User: This site on the Flavobacteriales histidyl-tRNA synthetase offers a strand with backbone groups free to hydrogen-bond, set among aromatic, polar and charged side chains. How does a binder satisfy such a mixed surface?

The target sequence: MTYRRLTKQQFEALHEDFGHFLASQSIDADQWAQMKEASPNLVERQLDAFSDLVWEEVLRKATFLDHFSEDGLFSFHAGQKSLRLIGVRATSAVDLSNSDGWAWLEVNWQDDQVNFYHAQKAYATNRSTELFSLIERGAVVSDGTYFWALEKILPQGKSLI

The starting 86-residue minibinder: EKPVIILIQIKKDKETGKLQYYVYIIDAETGEVLQRFLFGEEDFIKFMEKYNKLQKAKNADNPNEKDIKKALKDLKDFLKQFENFP

In silico complex, binder last:
């Protein structure tokens, strides 16, 4: 198994897609019911295989990831060949998942308590595996809103809004 | 060559009111501070432009060794006029 088994709730939400997955392997509902009783190891393999298929699609489509913490945000732009990080940390607890945290940052970004981080690297193994590792560490897929907000503050020095 | 993390602290100089950029180049594998620079805003922007140009050349679809060497040389030449601060 490459990634992680989907939760029961996720399987229930995707039950039609799972049925289509089984059908693509010539497994109908009656055969599936028989496997659940007679061949539990084969059932686990099918659940794992479907879970990896779903994860691969999620990871292929992902372009931005955000990792929020009690003291900041590390935001990632996942390009095809390279991963770019822009991060901010403050010694006072700041929650950048809400507007109050961003309002604080806009006033206090030049404070001694604020550190910015920038990094960029090529993927070491492959893109999907590295993005999955970030998600396992607490990052969530996002639309890039926070990444670009941090980029406006940092690289150009545009009065740092 | 080495993967690095750029740590940036932005502080307002109390006497001049101008922004100062404390920049630490950190080895991403060891966490060791490799270099330290103090930039004014204009020099920080120039530094970031040259660094980003190097990264763009290294990560291009068809990387060109001449483009990479040129961007690296431009960055190194820019940085020679600055010394590490303690």
């Amino acid at each position: 198994m490459t990634y992680r088994r989907l939760t029961k709730q996720q399987f229930e939400a995707l039950h039609e897609d799972f049925g289509h997955f089984l059908a693509s392997q010539s497994i109908d509902a009656d055969q599936w019911a028989q496997m659940k009783e007679a061949s539990p190891n084969l059932v686990e393999r099918q659940l794992d295989a479907f879970s990896d298929l779903v994860w691969e699609e999620v990871l292929r489509k992902a372009t931005f990831l955000d990792h929020f913490s009690e003291d900041g945000l590390f935001s990632f732009h996942a390009g095809q060949k390279s991963l770019r990080l822009i991060g901010v940390r403050a010694t006072s607890a700041v929650d950048l998942s809400n507007s109050d945290g961003w309002a604080w940052l806009e006033v206090n970004w030049q404070d001694d308590q604020v550190n910015f981080y920038h990094a960029q690297k090529a993927y070491a193994t492959n893109r999907s595996t590295e993005l999955f590792s970030l998600i396992e560490r607490g990052a969530v897929v996002s639309d890039g809103t926070y990444f670009w907000a941090l980029e406006k503050i940092l690289p150009q020095g545009k009065s740092l809004i | 060559e080495k993967p690095v993390i750029i740590l940036i602290q932005i502080k307002k100089d109390k006497e001049t009111g101008k922004l100062q950029y404390y920049v630490y180049i950190i080895d991403a594998e060891t966490g060791e501070v490799l270099q330290r620079f103090l930039f004014g805003e204009e020099d920080f922007i120039k530094f970031m432009e040259k660094y980003n140009k190097l990264q763009k050349a290294k990560n291009a679809d068809n990387p060109n060794e001449k483009d990479i060497k040129k961007a690296l040389k431009d960055l190194k030449d820019f940085l020679k006029q600055f010394e590490n601060f303690p």

Advisor: All structures and binding changes here are computed predictions, not measurements. The binder's first strand pairs with the target's, its Ile6 and Ile8 making backbone hydrogen bonds to target His118 and Phe116. Its first helix lies alongside, touching target Pro155, His118, Gln120 and Ser82. Each variant is built on, and compared with, the best design so far.

User: What happens to binding when the binder carries K12L?

Advisor: Binding probably deteriorates. On the first strand, lysine and leucine alike only graze target Gln110, and binder Lys11 even gains contact with target Asp112. The contacts don't explain the loss.

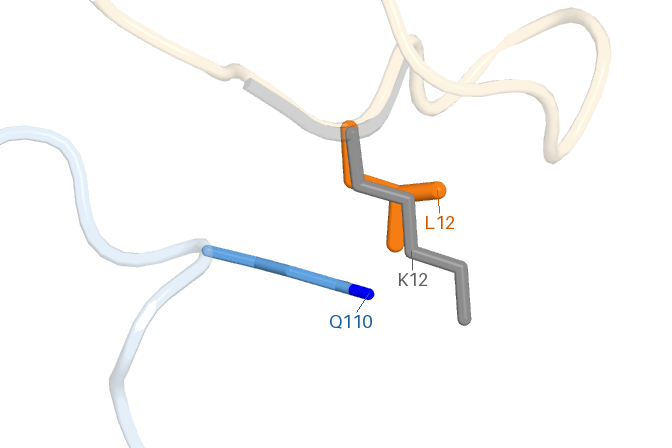
K12L beside target Gln110, with the old side chain gray, the new one orange and target residues blue. In every panel, a dashed line is a polar contact in that particular model; the text counts only contacts that most of the models share.

User: Characterise the binding outcome of I8Y with I10M.

Advisor: Impaired binding is predicted. Both first-strand positions keep their target partners: Phe116 and Leu154 for position 8, Trp109 and Phe116 for position 10. The longer side chains may fit this hydrophobic patch less well, though neither can be blamed alone.

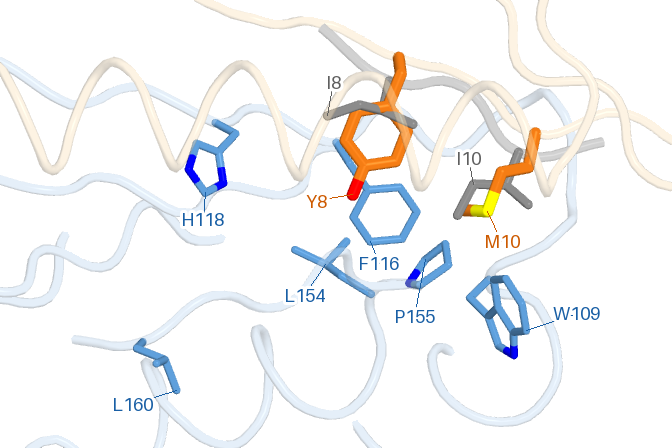
I8Y and I10M with target Trp109, Phe116 and Leu154.

User: Is the L7I, Q55S variant affinity-enhancing, affinity-reducing or neutral?

Advisor: Strongly affinity-reducing, by prediction. Binder Leu7 normally rests on target Asn115 and Tyr117, and the helix's Gln55 on target Gln120. The variant cannot be placed reliably, so whether branching at 7 or shortening at 55 is responsible stays open.

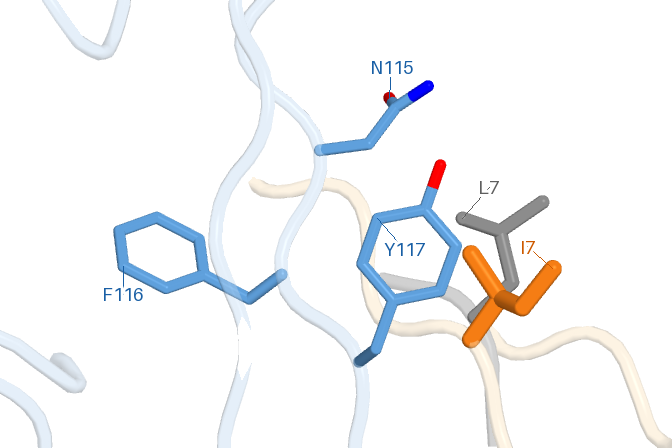
L7I with target Asn115, Phe116 and Tyr117.

User: Would N59K tighten or loosen the grip on the target?

Advisor: It is expected to loosen it greatly. Asn59, on the binder's first helix, lies against target Ser82; with lysine, no dependable complex emerges. A positive charge may be unwelcome near target Lys81, Arg84 and Lys121.

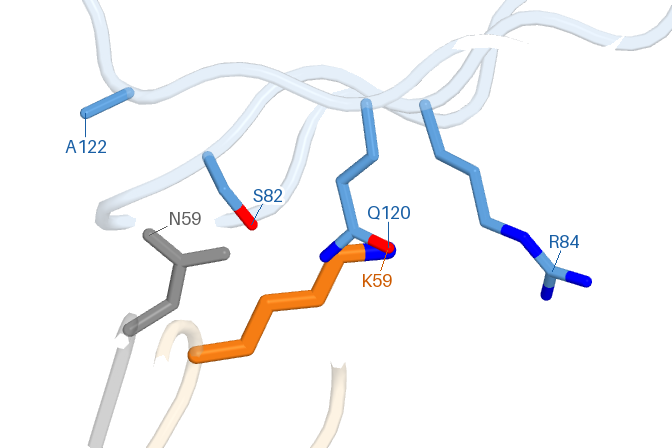
N59K laid onto the earlier design's pose, with target Ser82, Arg84 and Gln120.

User: Weaker or stronger: the binder with Y21K?

Advisor: Much weaker, as modelled, with no settled binding mode. Tyr21, on the binder's second strand, has no consistent target contact at this stage, so contacts offer no explanation. Its ring might support the binder's own fold.

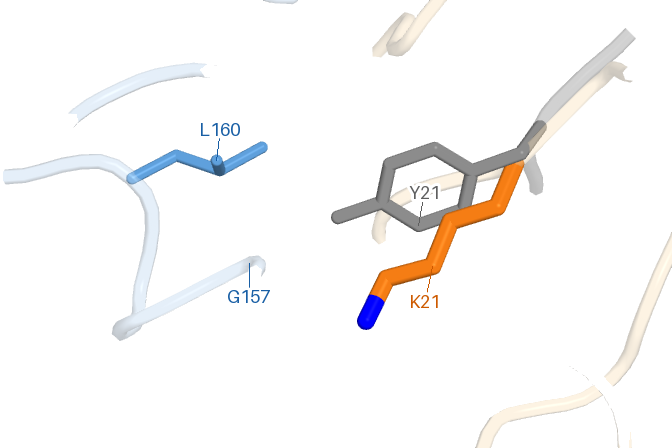
Y21K laid onto the earlier design's pose, with target Gly157 and Leu160.

User: Is N52Q tolerated without loss of affinity?

Advisor: Yes, with predicted affinity about unchanged. Asn52 on the binder's first helix only brushes target His118, while the longer glutamine hydrogen-bonds to it. That bond may merely replace one with water. The starting design remains the best design so far.

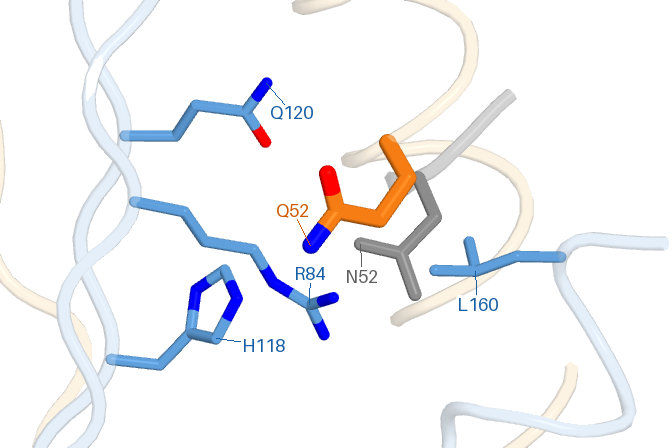
N52Q with target Arg84, His118 and Gln120.

User: What happens to binding with I8Q and Q9T?

Advisor: It probably deteriorates sharply, and the binder's placement becomes uncertain. Binder Ile8 ordinarily sits against target Phe116 and Leu154, while Gln9 hydrogen-bonds to target Asn115. A polar amide may suit that greasy patch poorly, and threonine may be too short for the bond, but the effects aren't separated.

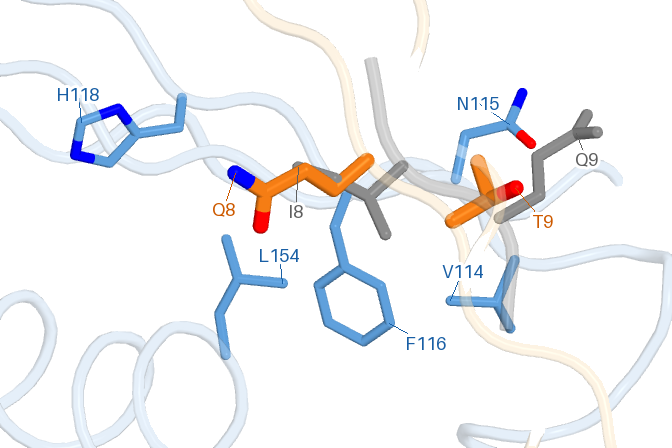
I8Q and Q9T laid onto the earlier design's pose, with target Asn115, Phe116 and Leu154.

User: How would you characterise K11R with N59F?

Advisor: Improved binding is predicted. Binder Lys11 only skims target Gln110 and Asp112, whereas Arg11 forms a salt bridge with Asp112 and hydrogen-bonds to the target backbone at Asp111, Asp112 and Val114. Its guanidinium group can donate in several directions, which suits this acidic loop. Binder Phe59 keeps asparagine's contact with target Ser82 and spreads across Gln120, Lys121 and Ala122. Either mutation could supply the gain, and both are carried forward.

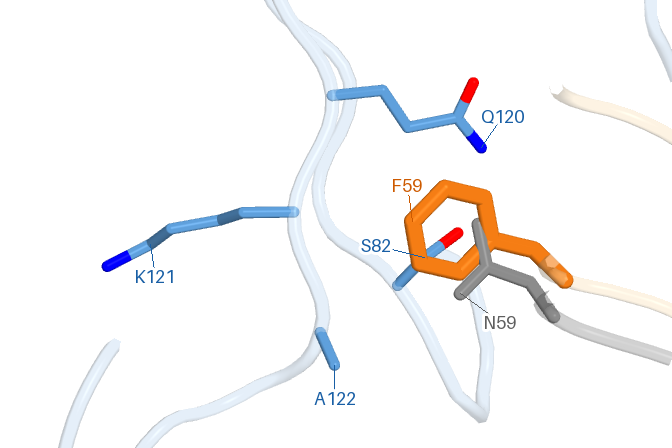
N59F with target Ser82, Gln120, Lys121 and Ala122.

User: On that background, how would you classify I8Y alone?

Advisor: Affinity-reducing, in the prediction. Binder Tyr8 retains isoleucine's backbone bond to target Phe116 and its contact with Leu154, and adds packing against Phe116. However, binder Tyr51 loses a hydrogen bond to target His118. The ring may nudge the helix; both variants containing it fare worse.

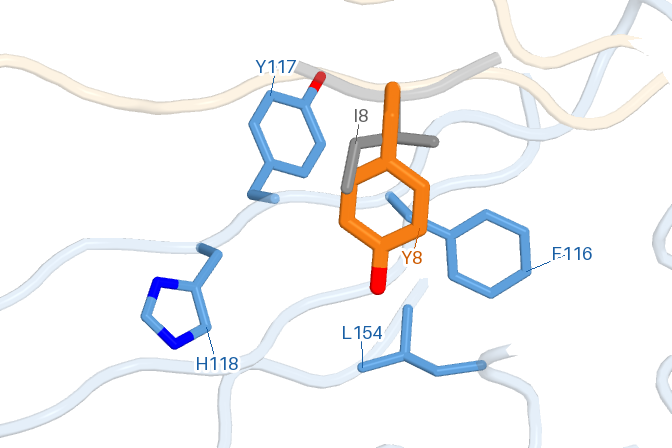
I8Y with target Phe116, His118 and Leu154.

User: Would F44L with N62Y tighten or loosen the grip?

Advisor: Loosen it considerably, the prediction suggests, leaving no trustworthy arrangement. Phe44 on the binder's first helix normally leans on target Pro155, while the binder's loop residue Asn62 hardly reaches target Lys81. Losing one ring or accommodating the other could be the cause.

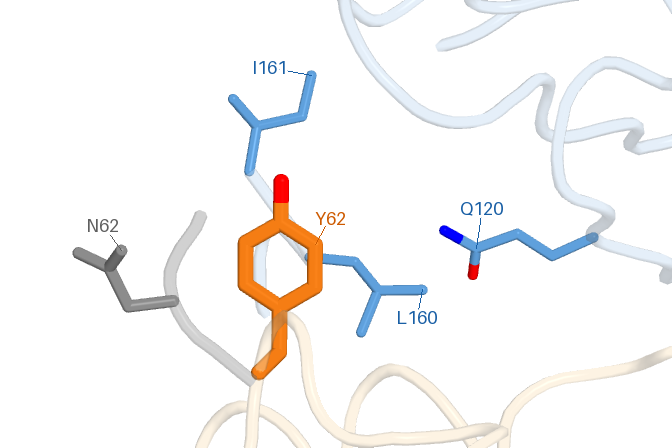
N62Y laid onto the earlier design's pose, with target Gln120, Leu160 and Ile161.

User: Weaker or stronger with I5M?

Advisor: Neither, as computed. Ile5 on the binder's first strand makes only glancing contact, while methionine settles against target Tyr117 and Ala119. Ordering a flexible side chain may offset the added packing. Ile5 stays.

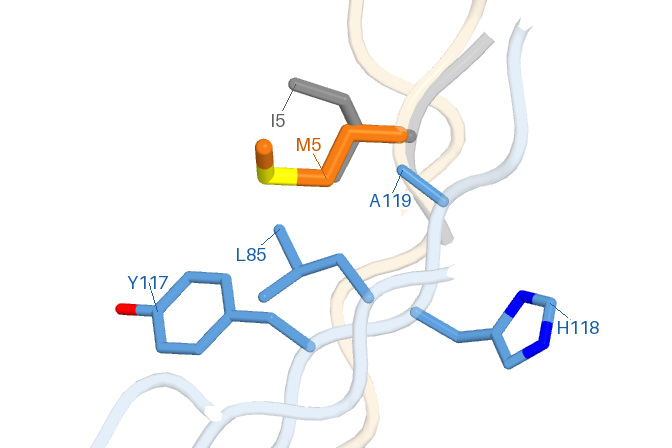
I5M with target Tyr117, His118 and Ala119.

User: Are R11I and F59S tolerated together?

Advisor: No, much of the predicted affinity is lost, and no convincing complex forms. Isoleucine cannot reproduce binder Arg11's side-chain bonds around target Asp112, and serine lacks the broad face that binder Phe59 lays across target Gln120 to Ala122. Both losses plausibly contribute.

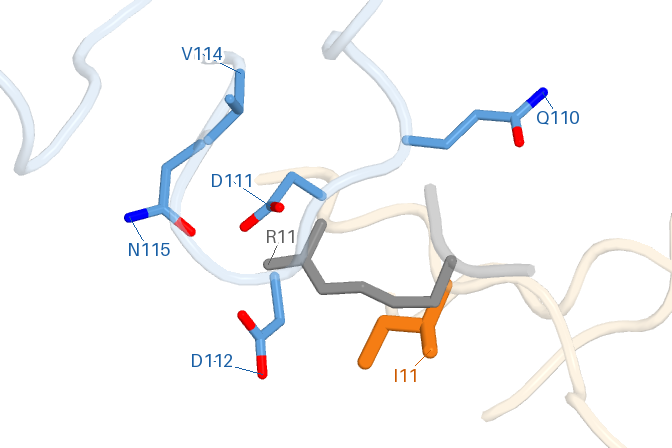
R11I with target Asp111, Asp112 and Val114.

User: What happens when the binder carries F44D?

Advisor: Binding probably deteriorates. Aspartate scarcely reaches target Pro155, which phenylalanine covers. Binder Ile8 also leaves target Leu154, and Arg11 loses its backbone bonds to target Asp111 and Asp112. A short, charged group at this nonpolar spot seems to unsettle the wider interface.

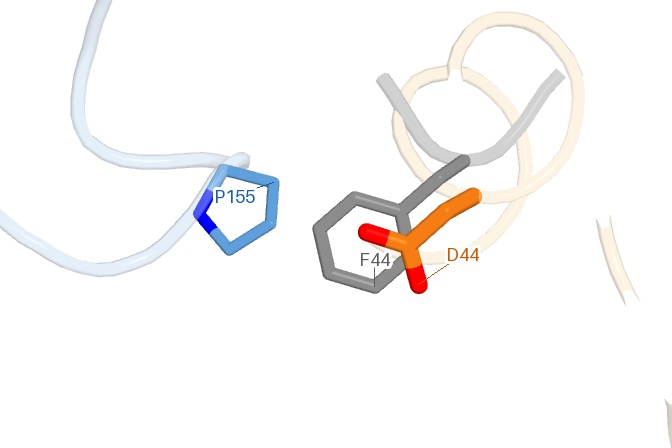
F44D beside target Pro155.

User: Characterise the outcome of L7Y with K12R.

Advisor: Essentially unchanged binding is expected. Binder Tyr7 keeps leucine's packing against target Asn115 and Tyr117 and adds a hydrogen bond to Asn115, while Arg12 remains as peripheral as lysine. Binder Tyr51 loses its bond to target His118, so gains and losses may cancel. Neither mutation is kept.

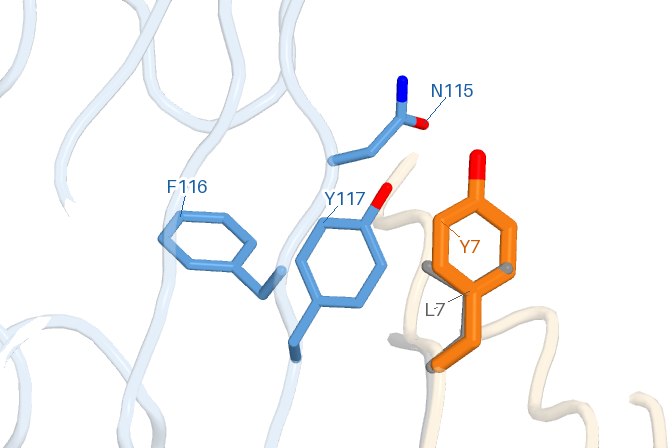
L7Y with target Asn115, Phe116 and Tyr117.

User: How would you classify the F44R, K56R variant?

Advisor: Affinity-reducing, as modelled. Binder Arg44 still contacts target Pro155 and hydrogen-bonds to its backbone, but binder Tyr21 and Ile45, which touch that proline in the best design so far, come away. On the same helix, Arg56 gives up lysine's faint contact with target Leu160. Disturbed packing around the proline is a plausible cause, though the mutations aren't isolated.

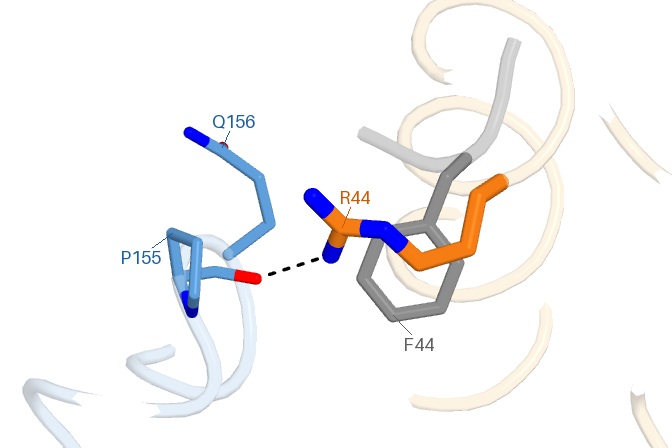
F44R with target Pro155 and Gln156.

User: Would I45E with F59N tighten or loosen the grip?

Advisor: A large loosening is predicted, with no well-defined docking. Glutamate puts a charge where binder Ile45 meets target Pro155, and asparagine removes the ring spanning target Ser82 and Gln120 to Ala122. The starting design docks with Asn59, which casts suspicion on I45E without proving it responsible.

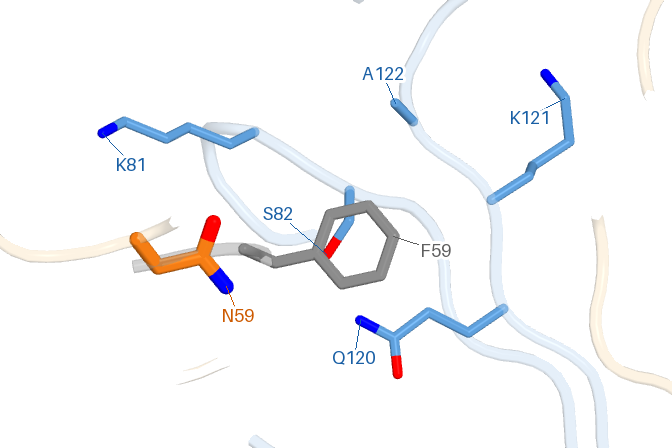
F59N with target Ser82, Gln120, Lys121 and Ala122.

User: Weaker or stronger: the binder with L7R and N84D?

Advisor: Stronger, by prediction, and both mutations join the best design so far. Binder Arg7 lies against target Asn115 and Tyr117, as leucine does. Position 84, on the binder's second helix, has no lasting target contact either way. Binder Ile5 gains packing on target Tyr117 and Gln9 bonds to target Asp112's backbone, but Arg11 loses its bonds to the target backbone. This mixed exchange doesn't clearly explain the gain.

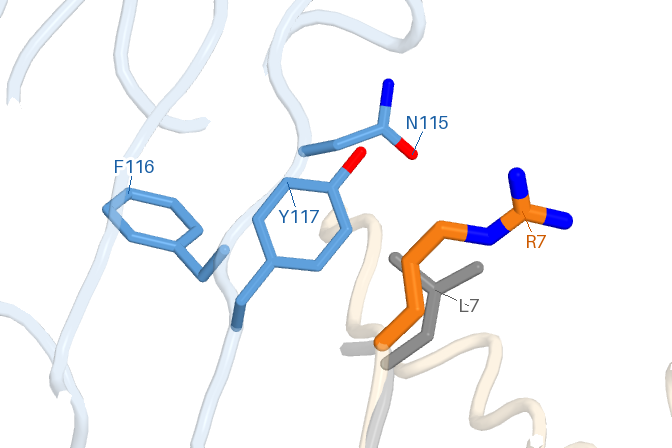
L7R with target Asn115, Phe116 and Tyr117.

User: Is I10P tolerated without loss of affinity?

Advisor: Yes, and predicted affinity even improves, so it is kept. Binder Pro10 retains isoleucine's contacts with target Trp109 and Phe116 and trades Gln110 for Leu154. Binder Arg11 regains its bonds to the target backbone at Asp111, Asp112 and Val114. Proline often disrupts strands, but here, just beyond the paired stretch, its rigidity may help position the neighbouring arginine.

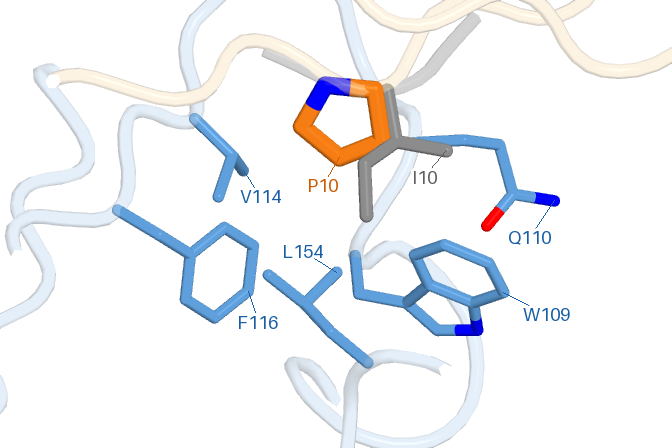
I10P with target Trp109, Phe116 and Leu154.

User: Which design is best overall?

Advisor: The one carrying L7R, I10P, K11R, N59F and N84D, which has a confidently modelled interface and is predicted to bind far better than the start.

Its sequence: EKPVIIRIQPRKDKETGKLQYYVYIIDAETGEVLQRFLFGEEDFIKFMEKYNKLQKAKFADNPNEKDIKKALKDLKDFLKQFEDFP

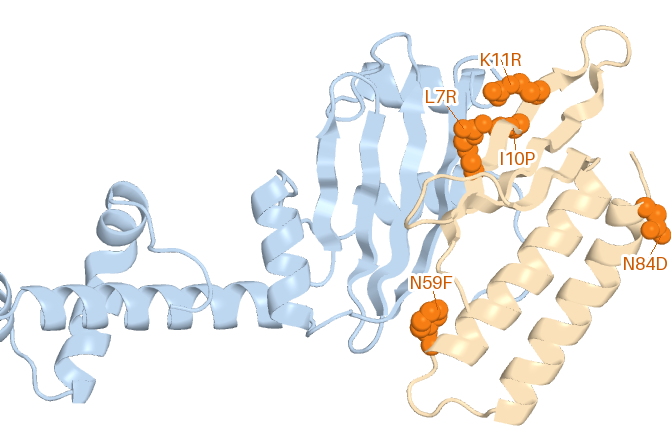
The whole final complex, target pale blue and binder pale orange, with side chains that differ from the start as orange spheres.

User: What does this target want from a binder?

Advisor: The predictions favor a strand paired through binder Ile6 and Ile8 with target His118 and Phe116. Compact nonpolar side chains, isoleucine at 8 and proline at 10, suit the target's Trp109, Phe116 and Leu154 patch, while binder Tyr21, Phe44 and Ile45 give target Pro155 a hydrophobic surround.

They also favor arginine at binder position 11 for the target's acidic loop and phenylalanine at 59 over target Ser82 and Gln120 to Ala122. These share their credit, as do binder Arg7 and Asp84.

They disfavor tyrosine at binder position 8, leucine at 12, lysine at 21 or 59, and aspartate at 44; other charges beside target Pro155 are suspect too. Extra contacts from binder positions 5 and 52 bring no clear predicted benefit, so a new contact needs judging by how the whole interface responds.